# Side-chain replacements in a minibinder against ribonuclease VapC

VapC is the ribonuclease toxin of VapBC toxin–antitoxin systems. The site addressed here was a mostly helical surface with a hydrophobic centre and charged edges.

Target sequence: MILIETDVVSELMRPLPAPAVLDWFGRQDDAGLHLSAVGEAELRRGALIFPAGRRRDRLIAEINALVWDDFGHRVLPFDSAAAREFAAIFADRRAAGRAISFPDCQIAAIARCHGAAIATRNGRDFEGCGIKIVDPWIPR

Starting binder, 67 residues in three helices: SPQERLARLIEGGNRVLLLVFFARLERGIKAYLAENPGKTFTEAYYAAVPKLVEQLEAEEAEDEEDQ

The two are predicted to dock like this:
Amino acid sequence: MILIETDVVSELMRPLPAPAVLDWFGRQDDAGLHLSAVGEAELRRGALIFPAGRRRDRLIAEINALVWDDFGHRVLPFDSAAAREFAAIFADRRAAGRAISFPDCQIAAIARCHGAAIATRNGRDFEGCGIKIVDPWIPR
Amino acid sequence: SPQERLARLIEGGNRVLLLVFFARLERGIKAYLAENPGKTFTEAYYAAVPKLVEQLEAEEAEDEEDQ
């Protein structure tokens, strides 16, 4: 079970995507790749600030297809169990003098709640959160 | 290149465009691999990007005409 961050996805959209990232995607099982409800909220919010019109309507429809049809049950919720992990992570990072942002803490909490790894290039943001970090840019 | 054109199509956009385009790209990669057993993900990626770019450019042209 792997929770994908947008920095990993954005590599596929660059002019010269890293071969290591392409190889990493080739090794993944689609059933193992997950999005968070925090990510879904960000997507939907971003689409709603587009001007009203055909483009915005198409974006909303594509987000619905992505969330409901492509990922379905692989969009992990921020529920009561995740809220308990959130509180523990936030308090521990604050006590260590290494404050974590609210969105990153939510993502870490969801990952820890499900025993999921986070795939990201920015693994330092999640150090000490009790979760496994995978960096797709590192060759195997 | 198709990859450079794809990057430019996103440049004025936000993270929403990245994930939506990723979903389309993933569907194109799966379709290619289903019809081309034995190809790698990397080979399918490079086959799928030009088709995605053509679709997105056509949609952008239609959107501009409707404004």
């Amino acid at each position: 079970m792997i929770l994908i961050e947008t920095d990993v996805v954005s590599e596929l959209m660059r002019p010269l995507p890293a071969p290591a990232v392409l190889d990493w995607f080739g090794r993944q099982d689609d059933a193992g790749l997950h999005l968070s409800a925090v990510g879904e909220a960000e997507l939907r919010r971003g689409a709603l600030i587009f001007p009203a019109g055909r483009r915005r309507d198409r974006l909303i429809a594509e987000i619905n297809a992505l969330v409901w049809d492509d990922f379905g049950h692989r969009v992990l919720p921020f529920d009561s169990a995740a809220a308990r992990e959130f509180a523990a992570i936030f308090a521990d990072r604050r006590a260590a003098g290494r404050a974590i942002s609210f969105p990153d803490c939510q993502i870490a909490a969801i990952a820890r709640c499900h025993g999921a790894a986070i795939a990201t290039r920015n693994g330092r943001d999640f150090e000490g959160c009790g979760i496994k970090i995978v960096d797709p840019w590192i060759p195997r | 290149s198709p990859q450079e054109r794809l990057a430019r199509l996103i440049e004025g956009g936000n993270r929403v465009l990245l994930l939506v385009f990723f979903a389309r790209l993933e569907r194109g990669i799966k379709a290619y691999l289903a019809e081309n057993p034995g190809k790698t993900f990397t080979e399918a990626y490079y086959a799928a990007v030009p088709k995605l770019v053509e679709q997105l450019e056509a949609e952008e042209a239609e959107d501009e005409e409707d404004q």

All structures, and all gains or losses in binding, were computed rather than measured. Each mutant was made from and compared with the working design, meaning the best one so far.

## Phe22Leu

Binder Phe22, in helix 2, rested against target Val9, Leu12 and Phe25. With leucine there, predicted affinity decreased. The mutant could not be placed reliably on the target, but the smaller side chain probably underfilled this hydrophobic patch.

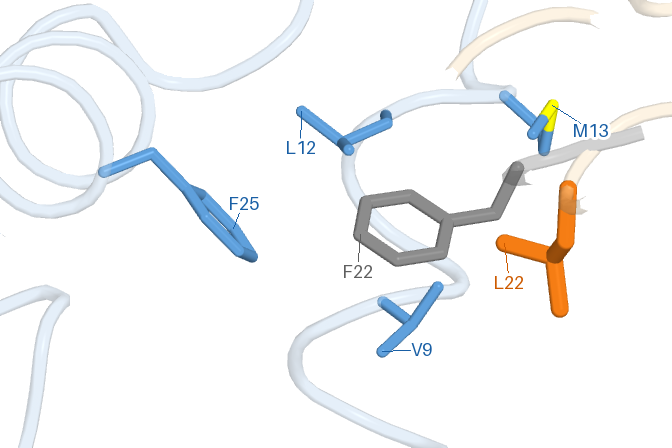
Phe22Leu is shown with the old side chain gray, the new one orange, and target Val9, Leu12, Met13 and Phe25 blue. Here and below, any dashes link polar atoms that lie close in one sampled model; only those that persist from model to model count as bonds in the text.

## Leu25Met

Leu25, in binder helix 2, touched target Leu12. The consequence of methionine was weakened predicted binding. No dependable binding geometry emerged, though branched leucine may have suited this contact better than a flexible chain.

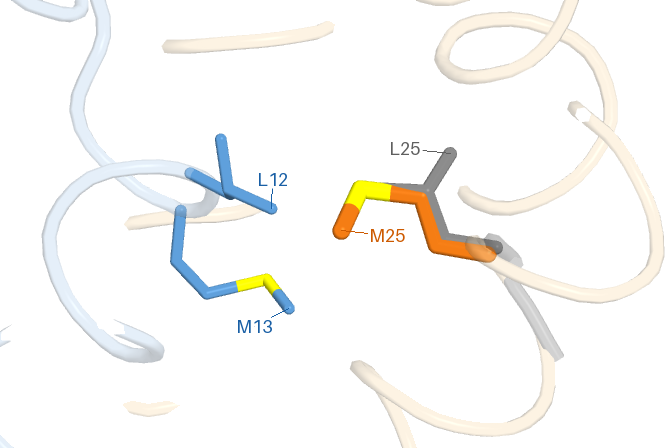
Leu25Met is shown beside target Leu12 and Met13.

## Asn14Ser+Phe41Gln+Asp66Trp

Binder loop residue Asn14 grazed target Phe50. In helix 3, Phe41 covered target Leu22, Phe25 and Gly26, and Asp66 paired with target Arg54. Modelled binding worsened greatly, leaving the new contacts uncertain. Lost aromatic packing and a lost salt bridge could both have contributed.

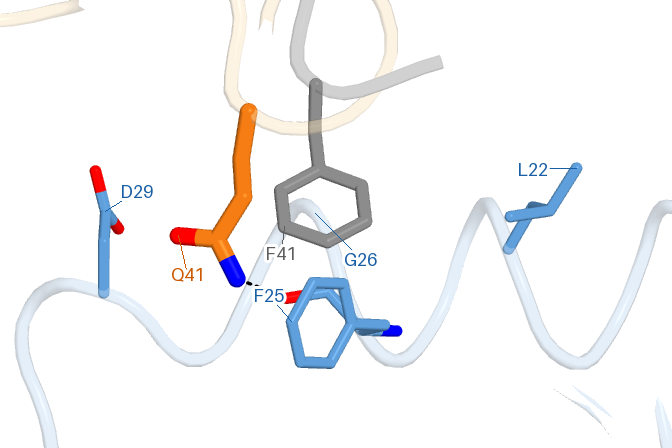
Phe41Gln is shown with target Leu22, Phe25, Gly26 and Asp29.

## Arg27Tyr

Binder Arg27, in helix 2, formed a salt bridge with target Asp70. The tyrosine mutant had lower predicted affinity than the working design. Its placement was uncertain, but a neutral ring presumably could not stand in for the charge pair.

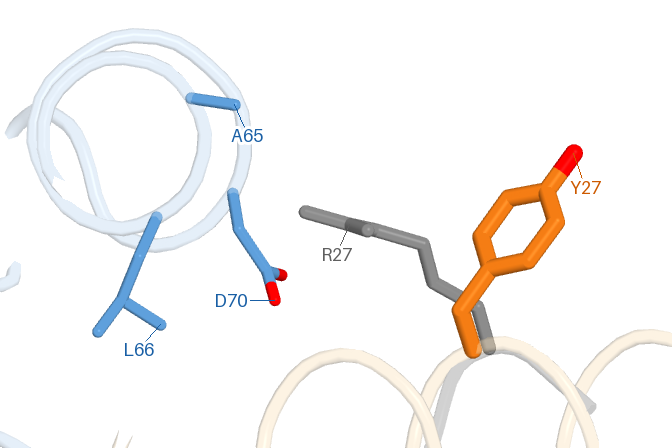
Arg27Tyr is shown near target Ala65, Leu66 and Asp70.

## Leu6Lys+Phe21Val+Phe41Asp

Binder Leu6 in helix 1 and Phe21 in helix 2 both touched target Met13, while Phe41 lay on target Leu22, Phe25 and Gly26. Together the replacements severely weakened computed binding, and no trustworthy complex formed. Putting two charges against nonpolar surfaces was a likely cause, although no replacement could be blamed alone.

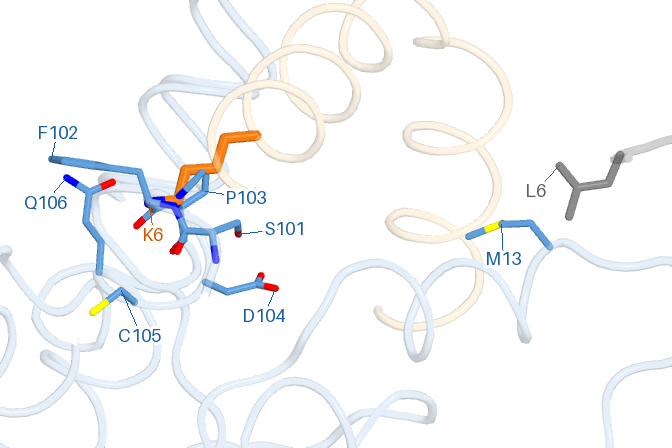
Leu6Lys is shown with the mutant laid onto the earlier design's pose, alongside target Met13 and Ser101 through Gln106.

## Leu19Met

Leu19, in binder helix 2, contacted target Thr6, Val9 and Leu43. Predicted binding with methionine improved greatly, and this mutant became the working design. Met19 kept the Val9 and Leu43 contacts but not Thr6, while binder Leu18 gained target Val9. The longer, unbranched chain may have fitted better between the target helices, though the contacts hardly explained so large a gain.

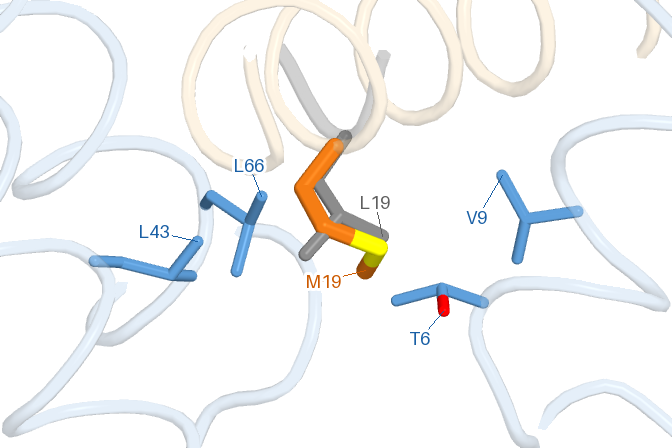
Leu19Met is shown among target Thr6, Val9, Leu43 and Leu66.

## Tyr45Glu

Binder Tyr45, in helix 3, lay against target Leu12, Pro17 and Leu22 and hydrogen-bonded to the Leu12 backbone. With glutamate, predicted affinity fell steeply, and the binder's position became uncertain. A carboxylate probably replaced neither the ring's packing nor the hydroxyl's hydrogen bond.

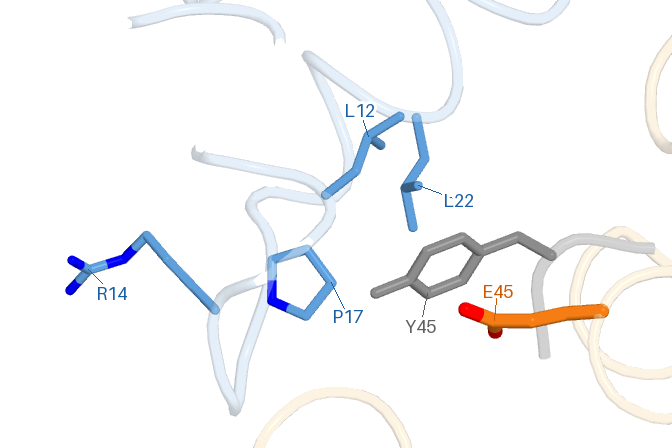
Tyr45Glu is shown with the mutant laid onto the earlier design's pose, near target Leu12, Arg14, Pro17 and Leu22.

## Arg27Glu

In the working design, binder Arg27 bridged target Glu62 and Asp70. Reversing its charge greatly weakened modelled binding. No reliable structure resulted, but a need for positive charge would fit both replacements here: tyrosine removed an attraction, and glutamate probably added repulsion.

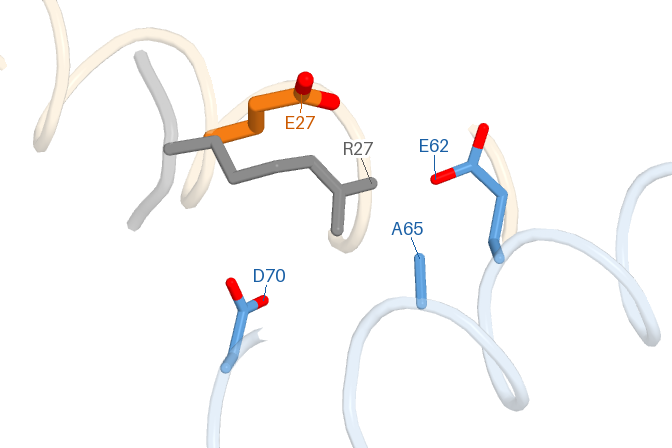
Arg27Glu is shown with target Glu62, Ala65 and Asp70.

## Val16Met+Val20Ala+Glu62Lys

In binder helix 2, Val16 touched target Leu43, Gly46, Ala47 and Leu59, and Val20 touched target Glu62. The binder's own Glu62, in helix 3, paired with target Arg54. Predicted binding worsened sharply. Met16 kept the same partners, but Ala20 and Lys62 only skimmed theirs. Crowding at position 16, lost packing at 20 or the broken salt bridge might each have mattered.

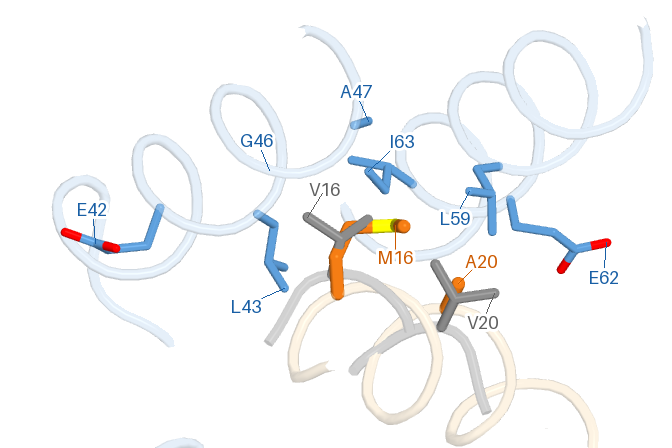
Val16Met+Val20Ala is shown with target residues including Leu43, Gly46, Ala47, Leu59 and Glu62.

## Asp63His

Binder Asp63, in helix 3, made a salt bridge with target Arg58. Histidine lowered the computed affinity. It hydrogen-bonded to Arg58 and leaned on target Arg55, but packing on target Phe50, Arg58 and Leu59 was lost elsewhere. This arginine-rich edge probably preferred a negative charge.

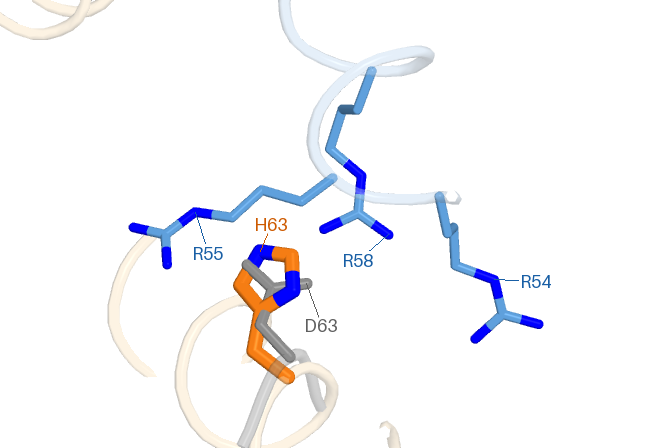
Asp63His is shown beside target Arg54, Arg55 and Arg58.

## Gln3Asn+Arg15Pro+Leu18Ser

Gln3, in binder helix 1, touched target Pro15. In helix 2, Arg15 met target Thr6 and paired with Glu42, while Leu18 contacted target Thr6, Val9, Ser10 and Met13. The combination strengthened predicted binding, and all three replacements were carried forward.

Asn3 kept its packing and hydrogen-bonded to the backbone of target Arg14, and Ser18 hydrogen-bonded to target Ser10. The binder's new proline made only marginal contact. The added bonds may have outweighed the lost salt bridge and packing, and proline is often tolerated at the start of a helix, but the individual effects were not separated.

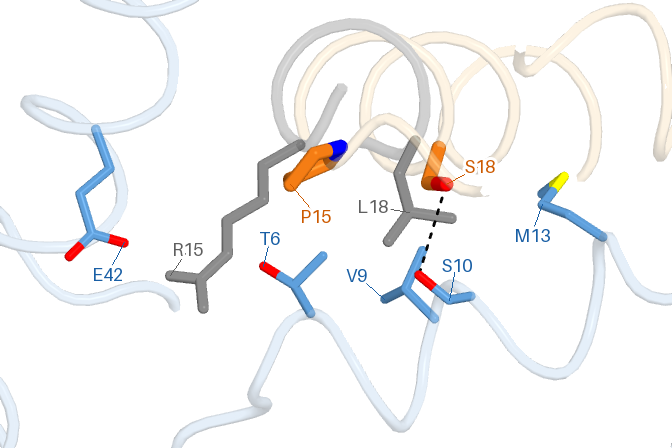
Arg15Pro+Leu18Ser is shown with target Thr6, Val9, Ser10, Met13 and Glu42.

## Gln55Glu

Binder Gln55, in helix 3, had no lasting contact with the target. Predicted binding with glutamate held about level, and the working design kept glutamine. Glu55 also lacked a steady partner, which probably explained the indifference.

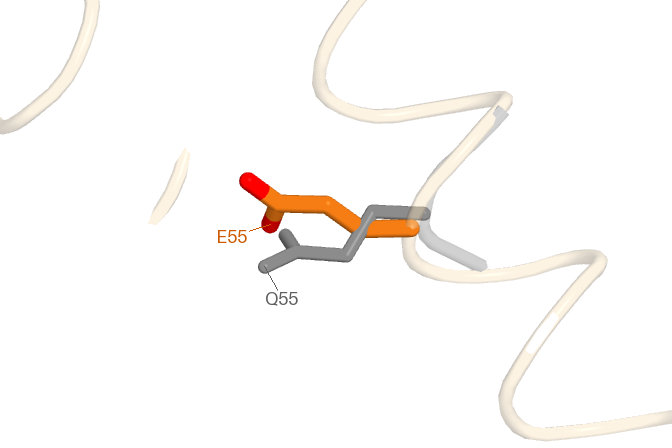
Gln55Glu is shown with no target residue close enough to draw.

## Met19Asn

Binder Met19 now touched target Val9, Leu43 and Leu66. With asparagine, expected affinity decreased. Of those contacts only Leu43 remained, suggesting that a short polar side chain could not span this hydrophobic patch.

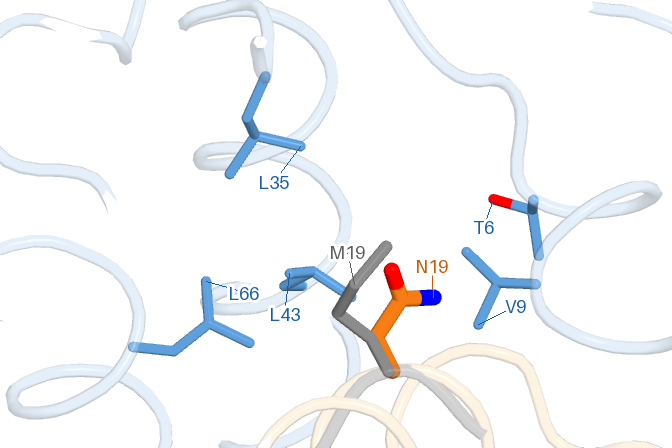
Met19Asn is shown among target Thr6, Val9, Leu35, Leu43 and Leu66.

## Lys30Ile+Glu62Gly+Asp63Leu

Binder Lys30 in helix 2, and Glu62 and Asp63 in helix 3, formed salt bridges with target Asp30, Arg54 and Arg58, respectively. Replacing them weakened modelled binding. Ile30 scarcely reached Asp30, Gly62 had no steady partner, and Leu63 lay against target Arg54 and Arg55. A new bridge from binder Glu60 to target Arg55 apparently did not repay the lost charge pairs.

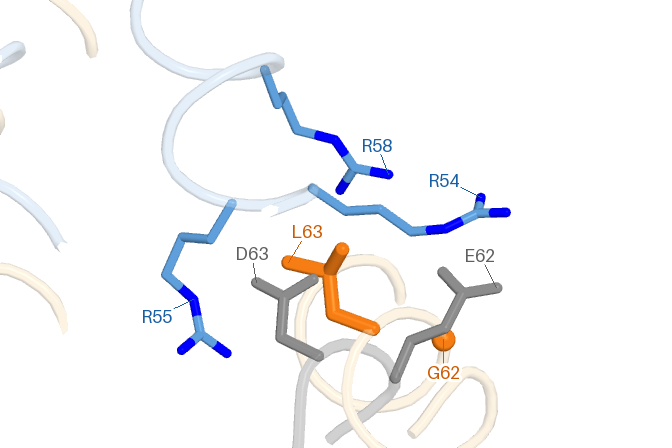
Glu62Gly+Asp63Leu is shown with target Arg54, Arg55 and Arg58.

## Phe21Tyr

Phe21, in binder helix 2, rested on target Met13. Computed binding with tyrosine stayed about the same, so phenylalanine was retained. The ring still met Met13, and the hydroxyl seemingly added little.

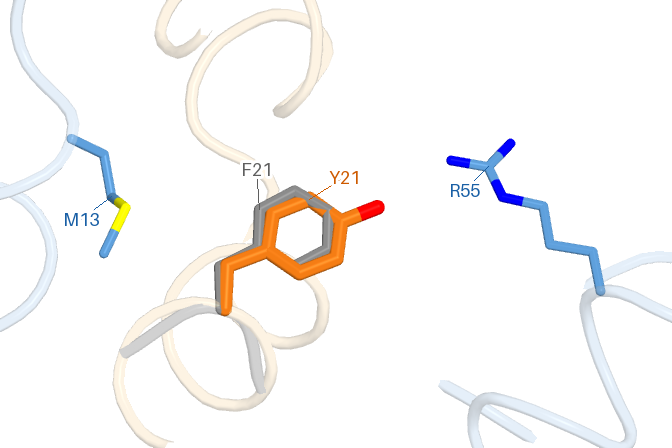
Phe21Tyr is shown near target Met13 and Arg55.

## Ile10Ala

Ile10, in binder helix 1, also touched target Met13. With alanine, predicted affinity increased, and the replacement was kept. Ala10 still reached Met13, while binder Ala7 gained a backbone-to-backbone hydrogen bond with that residue and packing against target Arg14. Binder Pro15 also settled on target Thr6. Less bulk probably let helix 1 sit closer.

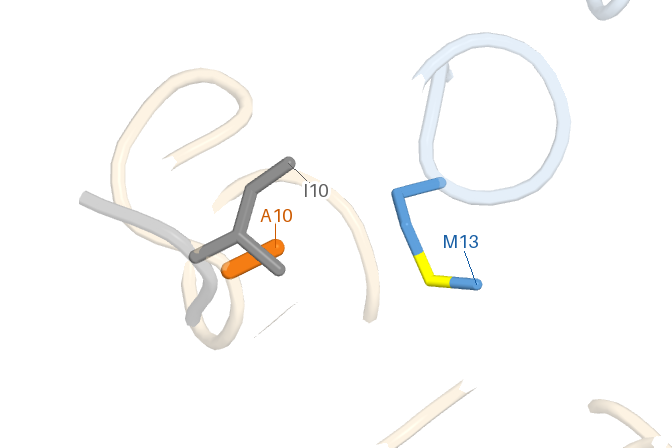
Ile10Ala is shown beside target Met13.

## Gln3Asn+Ile10Ala+Arg15Pro+Leu18Ser+Leu19Met

The best design carried these five replacements. It had a confidently modelled interface and was predicted to bind far better than the start.

Final sequence: SPNERLARLAEGGNPVLSMVFFARLERGIKAYLAENPGKTFTEAYYAAVPKLVEQLEAEEAEDEEDQ

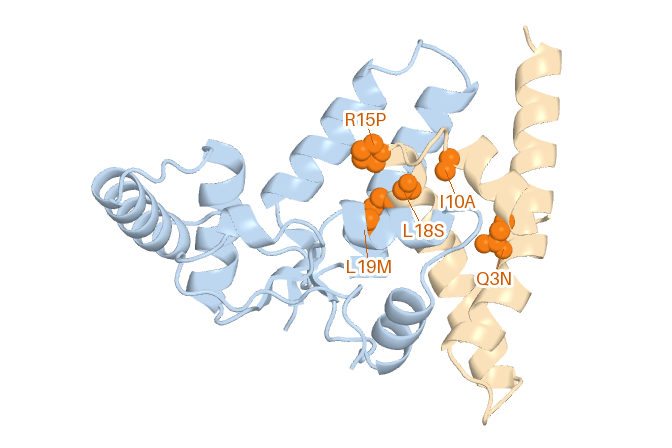
The whole final complex is shown with the target pale blue, the binder pale orange, and side chains that differ from the start as orange spheres.

## What VapC wants from a binder

The predictions favored a hydrophobic centre on the binder: methionine at 19 against target Val9, Leu43, Leu66 and Phe71, phenylalanine at 22, and tyrosine at 45 to pack and hydrogen-bond at target Leu12. Leucine was preferred to methionine at 25, although its contact was absent from the final interface. Near target Met13, small alanine suited binder position 10, and either phenylalanine or tyrosine suited 21. Support for binder Val16, Val20 and Phe41, and for Asn3, Pro15 and Ser18, came only from combined replacements.

At the edges, the predictions favored complementary charges: binder Arg27 toward target Asp70 and Asp63 toward target Arg58, with less direct support for Lys30 and for acids at 62 and 66. They disfavored removing or reversing these charges, shrinking the central side chains, and placing charged or short polar groups on the target's hydrophobic patches.